The target is an acylphosphatase from Chitinophagaceae: MQKTVAITVRGKVQGVWFRRYTLEKAQQLLLTGTVRNTPDGDVAVVATGTEDQLADFIEWCWMGSPKSKVTSVTVEDKELQKFEGFEVVR

Our starting binder is a nanobody: QVQLVESGGGSVQPGESLRLSCQASGRTSDLFLMAWYRQAPGKQRELVARITRDGNINYGDSAWGRFTISRDNTRNTVYLQMTSLNVEDTAVYYCNGVVIRRDPGLRVVDYWGRGTQVTVSS

Here is the predicted structure of the unmutated complex.
Amino acid sequence: MQKTVAITVRGKVQGVWFRRYTLEKAQQLLLTGTVRNTPDGDVAVVATGTEDQLADFIEWCWMGSPKSKVTSVTVEDKELQKFEGFEVVR
Amino acid sequence: QVQLVESGGGSVQPGESLRLSCQASGRTSDLFLMAWYRQAPGKQRELVARITRDGNINYGDSAWGRFTISRDNTRNTVYLQMTSLNVEDTAVYYCNGVVIRRDPGLRVVDYWGRGTQVTVSS
Repeated sequence: MQKTVAITVRGKVQGVWFRRYTLEKAQQLLLTGTVRNTPDGDVAVVATGTEDQLADFIEWCWMGSPKSKVTSVTVEDKELQKFEGFEVVR
Repeated sequence: QVQLVESGGGSVQPGESLRLSCQASGRTSDLFLMAWYRQAPGKQRELVARITRDGNINYGDSAWGRFTISRDNTRNTVYLQMTSLNVEDTAVYYCNGVVIRRDPGLRVVDYWGRGTQVTVSS
């Protein structure tokens, strides 16, 4: 059963390779979707997968990339959305 | 639905050690992350350390190799071993627990303890 969520990661999360590590983690968990930097300094993810895959991914987001300093992770349910793979986008 | 109770705070002299404990109770099955934060007077609350159920750890800048976080999943307890304490470590130390709830939808929920005072003074 597939679900789609929007995830916002706040903290020192831009300029620290966060999106690259996100792509690698999402691929490892068989998630599809996108990751992007926001103008506010956050990282925004839209991800589709099973509830367990998404939960594991959200747990990872709190740890982040090696040089990141994550201060919060928030999650919003979205209507199911299909993606071809997982991409870093602008 | 999750209660967090800190213990182990107190007054010590510079150079001494303290061990803080935080026990979680209630609906703890989804409690994947436990953490220690601290807040000194006039300062913002800052991360000291966080640990996942699987044992993955982040330390905040304030820990500086002097503090060690550990977790006993069977007791739903997280510990902070603090060594080489100095006056700048004086603060209220708060336990934080993070759960992922699945119903009605996937979401992140935070729980906080009431805090335990640590005072370092000569």

The site centres on a target helix carrying Glu51, Asp52, Leu54, Ala55, Ile58, Glu59, Trp62 and Met63, with the following loop and strand alongside. We number each chain sequentially, without an antibody scheme. All the structures and binding effects here are computed, and none is measured.

At the start, the binder's Phe32, Leu33 and Val98 gather around target Trp62. From CDR2, Arg50 hydrogen-bonds to the target backbone at Trp62 and Val70, while Thr52 and Asn58 rest against target Met63. CDR3 follows the helix with Ile100, Arg102 and Leu106, and framework Asp61 pairs with target Lys69. Each variant is built on the working design, our best so far, and compared with it.

## Variant 1

We begin in CDR3 with V98I/R102I/P104D, which is expected to hurt binding badly. Ile98 keeps the contact with target Trp62, and position 104 stays off the target. Arg102, however, had a salt bridge to target Asp52 and lay against Glu51, which isoleucine only grazes. Losing a positive charge beside these acids is the likeliest cost.

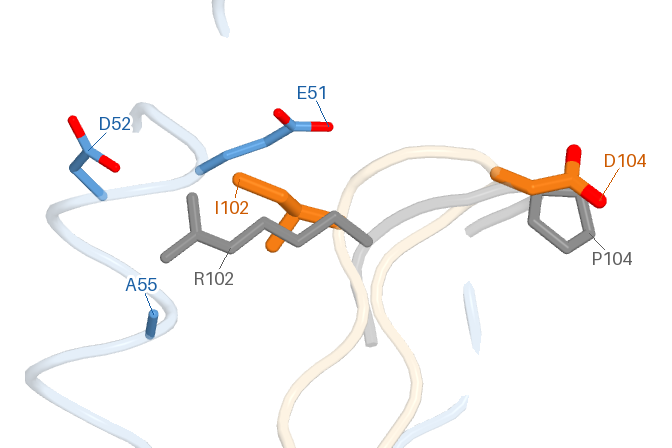
R102I and P104D near target Glu51, Asp52 and Ala55, with old side chains gray, new ones orange and target residues blue. Dashes in these pictures mark polar contacts in a single prediction; the discussion ignores those that don't recur across predictions.

## Variant 2

I57Q/G105P/L106V is also expected to hurt a great deal. In CDR3, Leu106 touched target Val5, Glu51 and Leu54 and made a backbone hydrogen bond to Asp77. The shorter valine gives up that bond and settles along the helix, although Pro105 now meets target Asp77. Gln57 loses a faint touch on target Met63. Perhaps the loop is less well anchored to the strand.

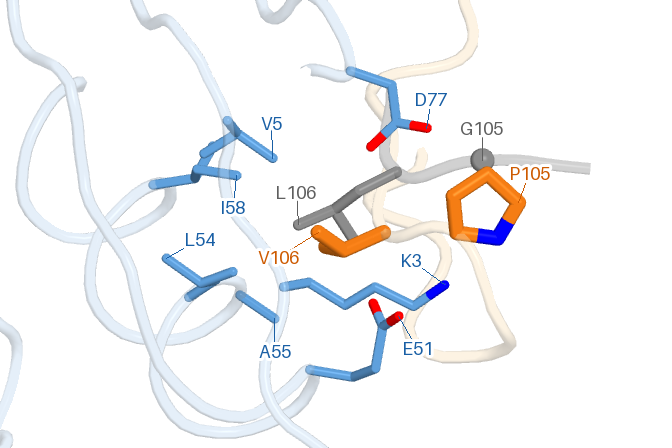
L106V and G105P with target Val5, Glu51, Leu54, Ala55, Ile58 and Asp77.

## Variant 3

For P104F/L106P/R107L, we again expect substantial harm. Proline has no backbone NH to donate, and Pro106 loses the hydrogen bond to target Asp77. Leu107 finds target Leu54 and Ile58, while Phe104 finds no partner. The whole binder shifts, and its Thr52, Asn58 and Val98 lose their hold on target Met63 and Trp62.

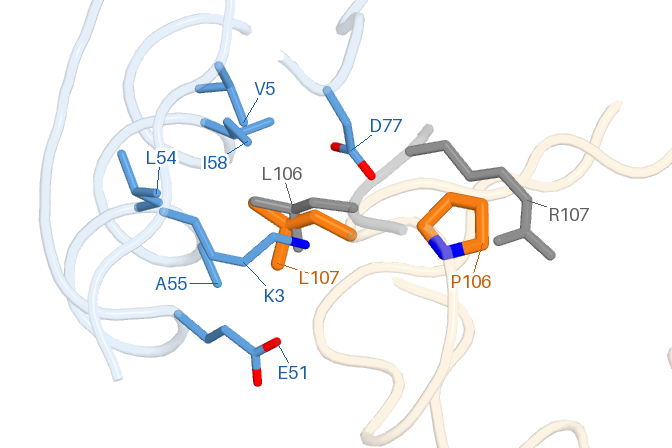
L106P and R107L with target Glu51, Leu54, Ile58 and Asp77.

## Variant 4

F32I/L33N/R107M is expected to make little difference. In CDR1, Ile32 keeps target Glu59 but loses Trp62, which Asn33 still touches. Met107 stays clear of the target. CDR2 rearranges: Arg50 loses its bond to target Val70, and Arg53 gains a salt bridge to target Glu59. Gains and losses may cancel, and we keep the starting design.

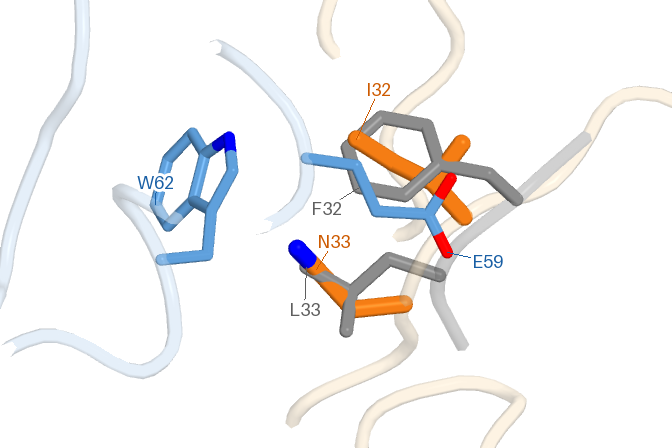
F32I and L33N beside target Glu59 and Trp62.

## Variant 5

R50L/I100Y/G105I is expected to hurt severely, and the complex cannot be modelled reliably. With no new contacts to read, we can only reason from the old ones. Leucine cannot make Arg50's hydrogen bonds, and tyrosine may be too bulky where Ile100 met target Ala55 and Ile58.

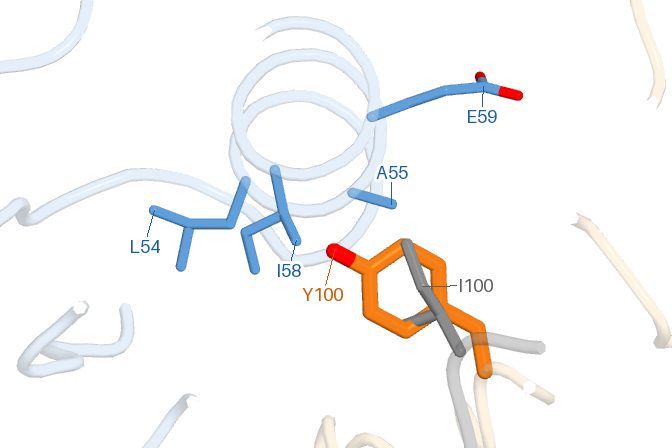
I100Y with target Leu54, Ala55, Ile58 and Glu59.

## Variant 6

Next comes F32N/R50W, with a heavy expected loss and again no trustworthy placement. Asparagine removes the ring that lay against target Glu59 and Trp62. Tryptophan is large, but lacks arginine's flexible reach and array of hydrogen-bond donors. Either change could be responsible.

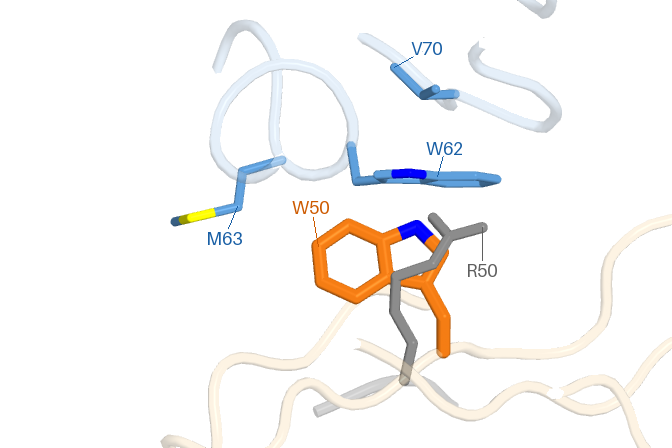
R50W near target Trp62, Met63 and Val70.

## Variant 7

We expect F32Y/N58I/L106R to hurt considerably. Tyr32 preserves the ring's contacts and adds a hydrogen bond to the backbone of target Glu59. But the binder shifts, its Ile58 lies against target Lys69 instead of Met63, and Arg106 leaves the target altogether. A charged side chain probably suits the largely nonpolar spot around target Leu54 poorly.

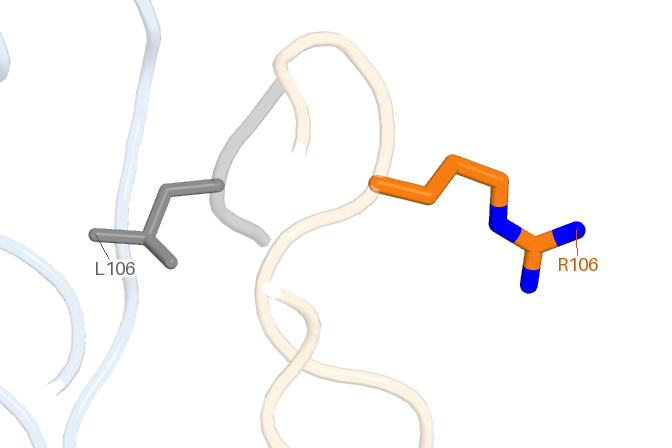
L106R, with the old binder laid onto the new pose and no target residue close enough to draw.

## Variant 8

With L33I/R50P/G105N, the expected damage is large. Ile33 still meets target Trp62, and Asn105 gains contact with target Asp77. Pro50, though, replaces neither of arginine's bonds, to target Trp62 and Val70. That is the plainest loss, although a proline could also strain the nanobody's own strand.

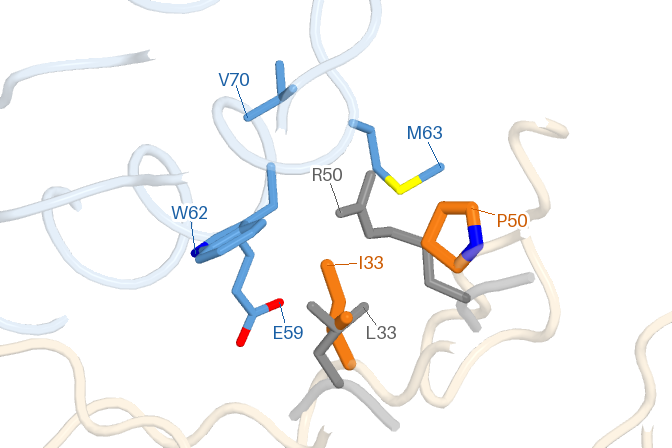
R50P and L33I with target Glu59, Trp62, Met63 and Val70.

## Variant 9

L33F/N58T/V108I is expected to hurt markedly. Ile108 fits more closely than valine against target Ile58, Val73 and Val75, and Phe33 keeps target Trp62. Meanwhile, the binder's Thr52 and new Thr58 both miss target Met63, Val98 loses target Trp62, and Ile100 loses target Ala55. Closer contact with the strand seems not to make up for a looser grip on the helix.

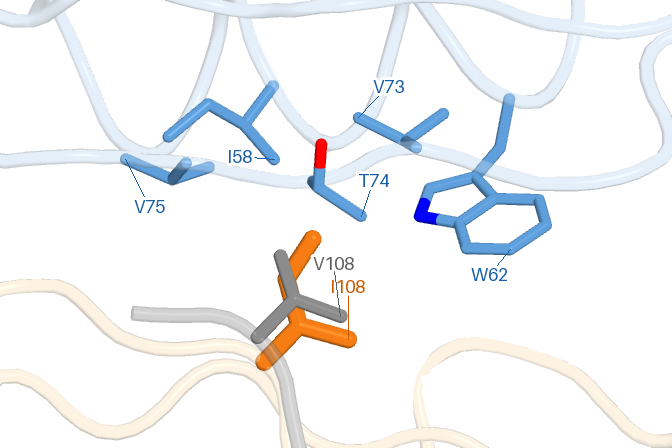
V108I among target Ile58, Trp62, Val73 and Val75.

## Variant 10

R50S/P104L brings another steep expected loss. Neither proline nor leucine at 104 holds onto the target, so our attention falls on position 50. Serine can hydrogen-bond, but it appears too short to reach the backbone of target Trp62 and Val70. This points strongly to Arg50, though an effect on CDR3's shape remains possible.

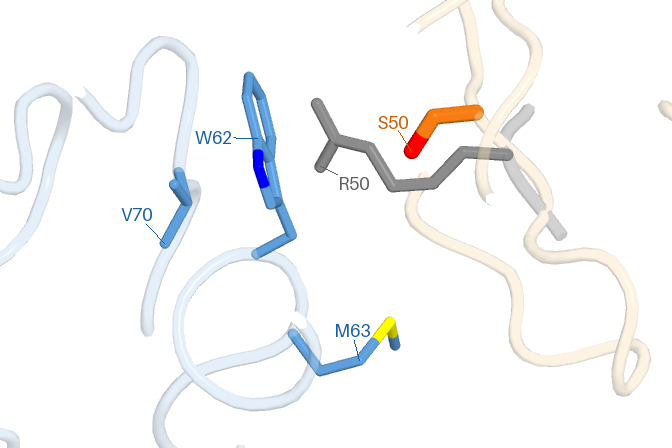
R50S with target Trp62, Met63 and Val70.

## Variant 11

F32W/R102H/L106Y is expected to do serious harm, leaving no dependable model of the complex. Histidine is a shorter, mostly uncharged substitute for the arginine that paired with target Asp52. The larger rings at 32 and 106 might crowd the helix, but we cannot separate these possibilities.

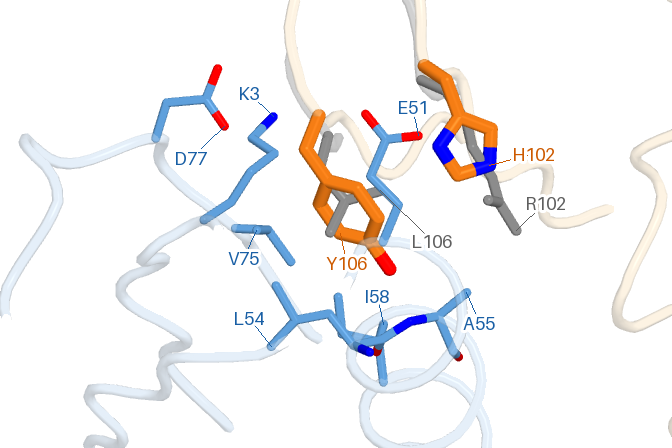
L106Y and R102H with target Glu51, Leu54, Ala55, Ile58 and Asp77.

## Variant 12

We expect L33Q/R50E/N58H to hurt greatly. Gln33 only brushes target Trp62, and His58 trades target Met63 for faint contact with Ser68 and Lys69. Glu50 makes neither of arginine's bonds. Chemically that follows, since backbone carbonyls need donors and a carboxylate offers none.

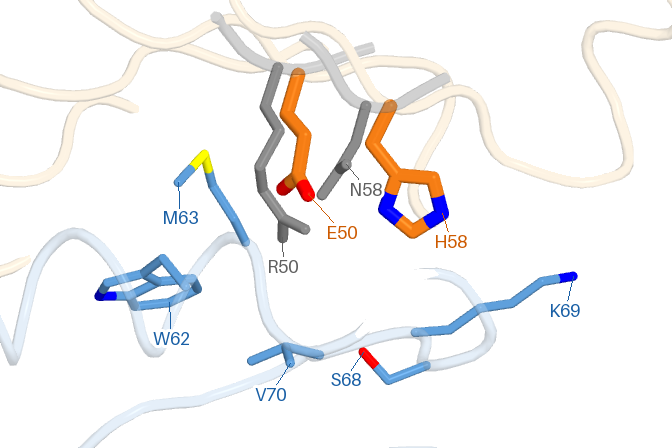
R50E and N58H with target Trp62, Met63, Ser68, Lys69 and Val70.

## Variant 13

T52N/N58K/V108T is expected to help. Where Asn58 simply touched target Met63, Lys58 also reaches Pro66 and hydrogen-bonds to the backbone of Met63, Ser65 and Ser68, and to the Ser68 side chain. A lysine's amino group suits the exposed carbonyls at a helix end.

The binder's Asn52 keeps target Met63, and Arg53 gains a salt bridge to target Glu59. Thr108, unlike the loosely placed valine, sits against target Trp62 and bonds to the backbone of Val73. Any of these may contribute, and all three substitutions enter the working design.

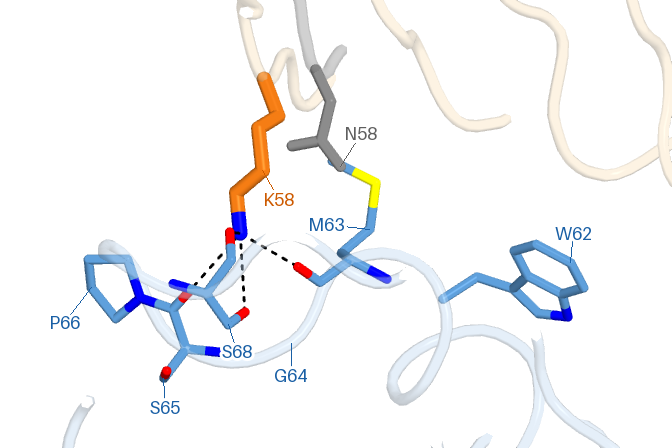
N58K with target Met63, Gly64, Ser65, Pro66 and Ser68.

## Variant 14

N52T/V109I is expected to hurt. The restored Thr52 still touches target Met63, and position 109 stays off the target. Yet Arg53 loses its bridge to target Glu59, and Leu106 loses target Ala55. Asparagine may help position CDR2, but that bridge did form alongside Thr52 in variant 4, so the cause is uncertain.

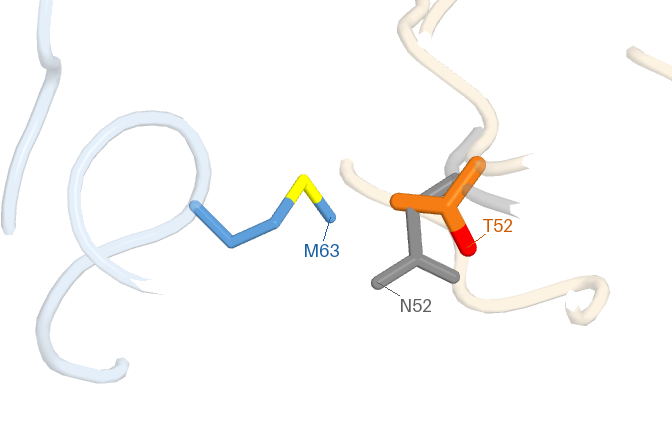
N52T beside target Met63.

## Variant 15

For F32S/L33F/V98I, the expectation is that binding suffers. Phe33 spreads across target Glu59, Trp62 and Met63, and Ile98 keeps Trp62, but little Ser32 hardly reaches the helix. The binder's Arg50 and Asn52 lose their packing against target Met63, and Arg53's salt bridge goes. A ring at 33 apparently does not replace one at 32.

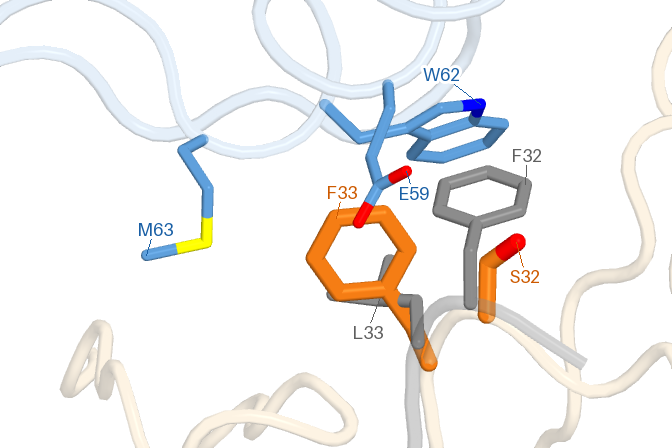
L33F and F32S with target Glu59, Trp62 and Met63.

## Variant 16

We expect V98K/I100L to help. These CDR3 positions keep their partners: Lys98 lies against target Trp62, and Leu100 against target Ala55 and Ile58. Leu106 gains target Glu51, while Thr108 loses its bond to target Val73. Lysine's long chain and charge can suit an aromatic ring, but the contacts do not really explain the gain. Both substitutions join the working design.

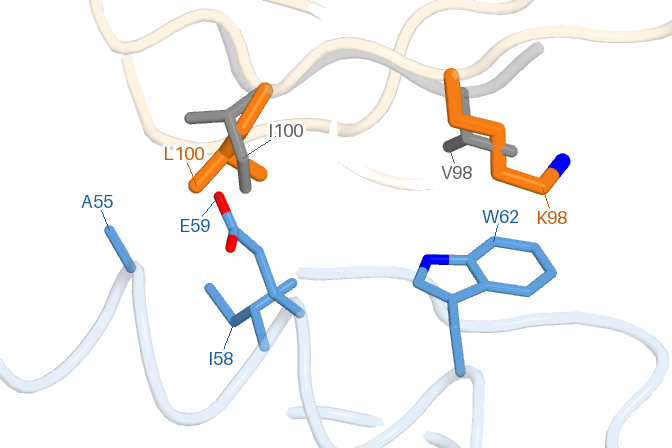
I100L and V98K with target Ala55, Ile58, Glu59 and Trp62.

## Variant 17

F32R/K98G is expected to hurt sharply. Arg32 makes salt bridges to target Asp56 and Glu59, but gives up Trp62, and Gly98 has no side chain to cover that ring. Arg53 also loses its own bridge to target Glu59. The new charge pairs seem a poor exchange for burying the tryptophan.

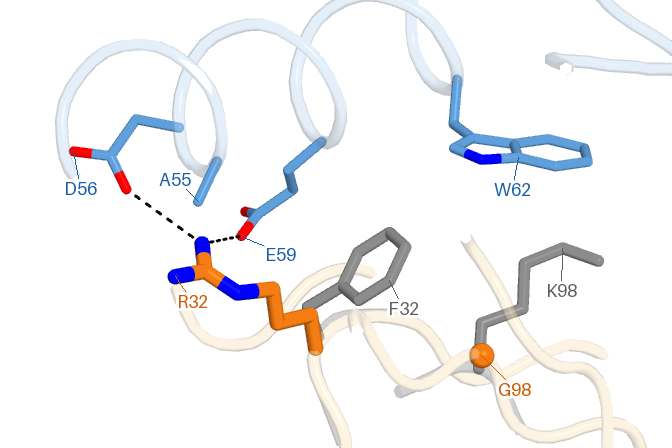
F32R and K98G with target Ala55, Asp56, Glu59 and Trp62.

## Variant 18

I57T/R107P is expected to leave binding about where it is. Position 57 skims target Met63 either way, and 107 stays off the target. Gly105 gains a backbone bond to target Asp77, while Thr108 loses a hydrogen bond to target Trp62. Both substituted positions look peripheral, and the working design stands.

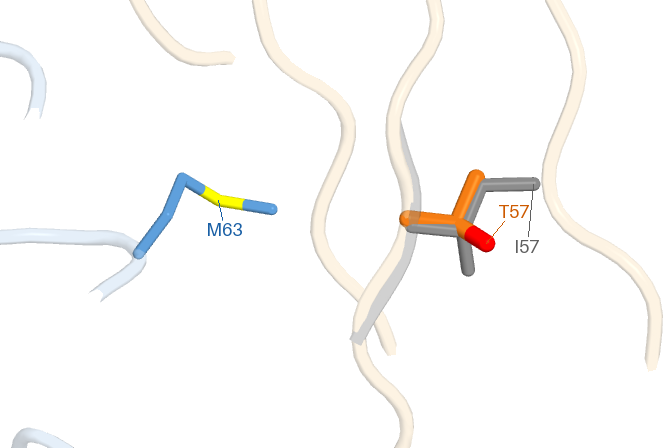
I57T near target Met63.

## Variant 19

With F32L/N52Q/L100R, we expect a large setback. Gln52 hydrogen-bonds to target Glu59, and Arg100 pairs with target Asp52. However, Arg100 gives up target Ile58, and Leu32 loses target Trp62. The binder's Arg50 also loses target Val70, and its Arg53 loses target Glu59. New polar contacts again appear not to repay the ones displaced.

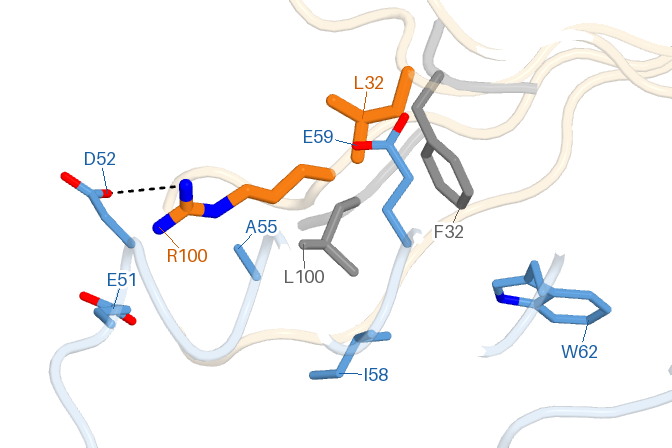
L100R and F32L with target Asp52, Ala55, Ile58, Glu59 and Trp62.

## What the target wants

The best design is variant 16, carrying T52N/N58K/V98K/I100L/V108T: QVQLVESGGGSVQPGESLRLSCQASGRTSDLFLMAWYRQAPGKQRELVARINRDGNIKYGDSAWGRFTISRDNTRNTVYLQMTSLNVEDTAVYYCNGKVLRRDPGLRTVDYWGRGTQVTVSS

Its interface is modelled with confidence, and it is predicted to bind far better than the start.

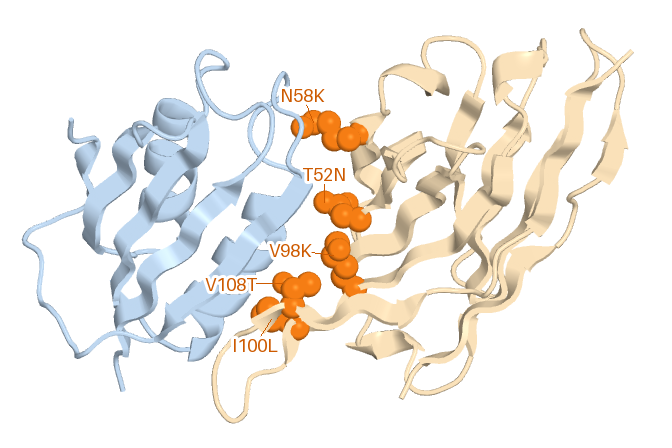
The final complex, with the target pale blue, the binder pale orange and side chains that differ from the start as orange spheres.

The predictions favor a binder that surrounds target Trp62, here with Phe32, Leu33, Lys98 and Thr108. They favor long, positively charged donors for the target backbone at the helix end and in the following loop: Arg50 for target Trp62 and Val70, and Lys58 for target Met63, Ser65 and Ser68. The binder's Asn52 rests against target Met63 beside them.

Along the helix, they favor medium aliphatic side chains, Leu100 and Leu106, over target Leu54, Ala55 and Ile58. Around the edges they favor complementary charges: Arg102 for target Glu51 and Asp52, Arg53 for target Glu59, and Asp61 for target Lys69. Binder positions 57 and 107 look tolerant.

Because substitutions came in groups, the warnings are inferences. Every variant replacing Arg50, Arg102 or Leu106 is predicted to bind far worse. The predictions also argue against tyrosine or arginine at binder position 100, against stripping side chains away from target Trp62, and against buying a new salt bridge at the cost of nonpolar contact with the helix.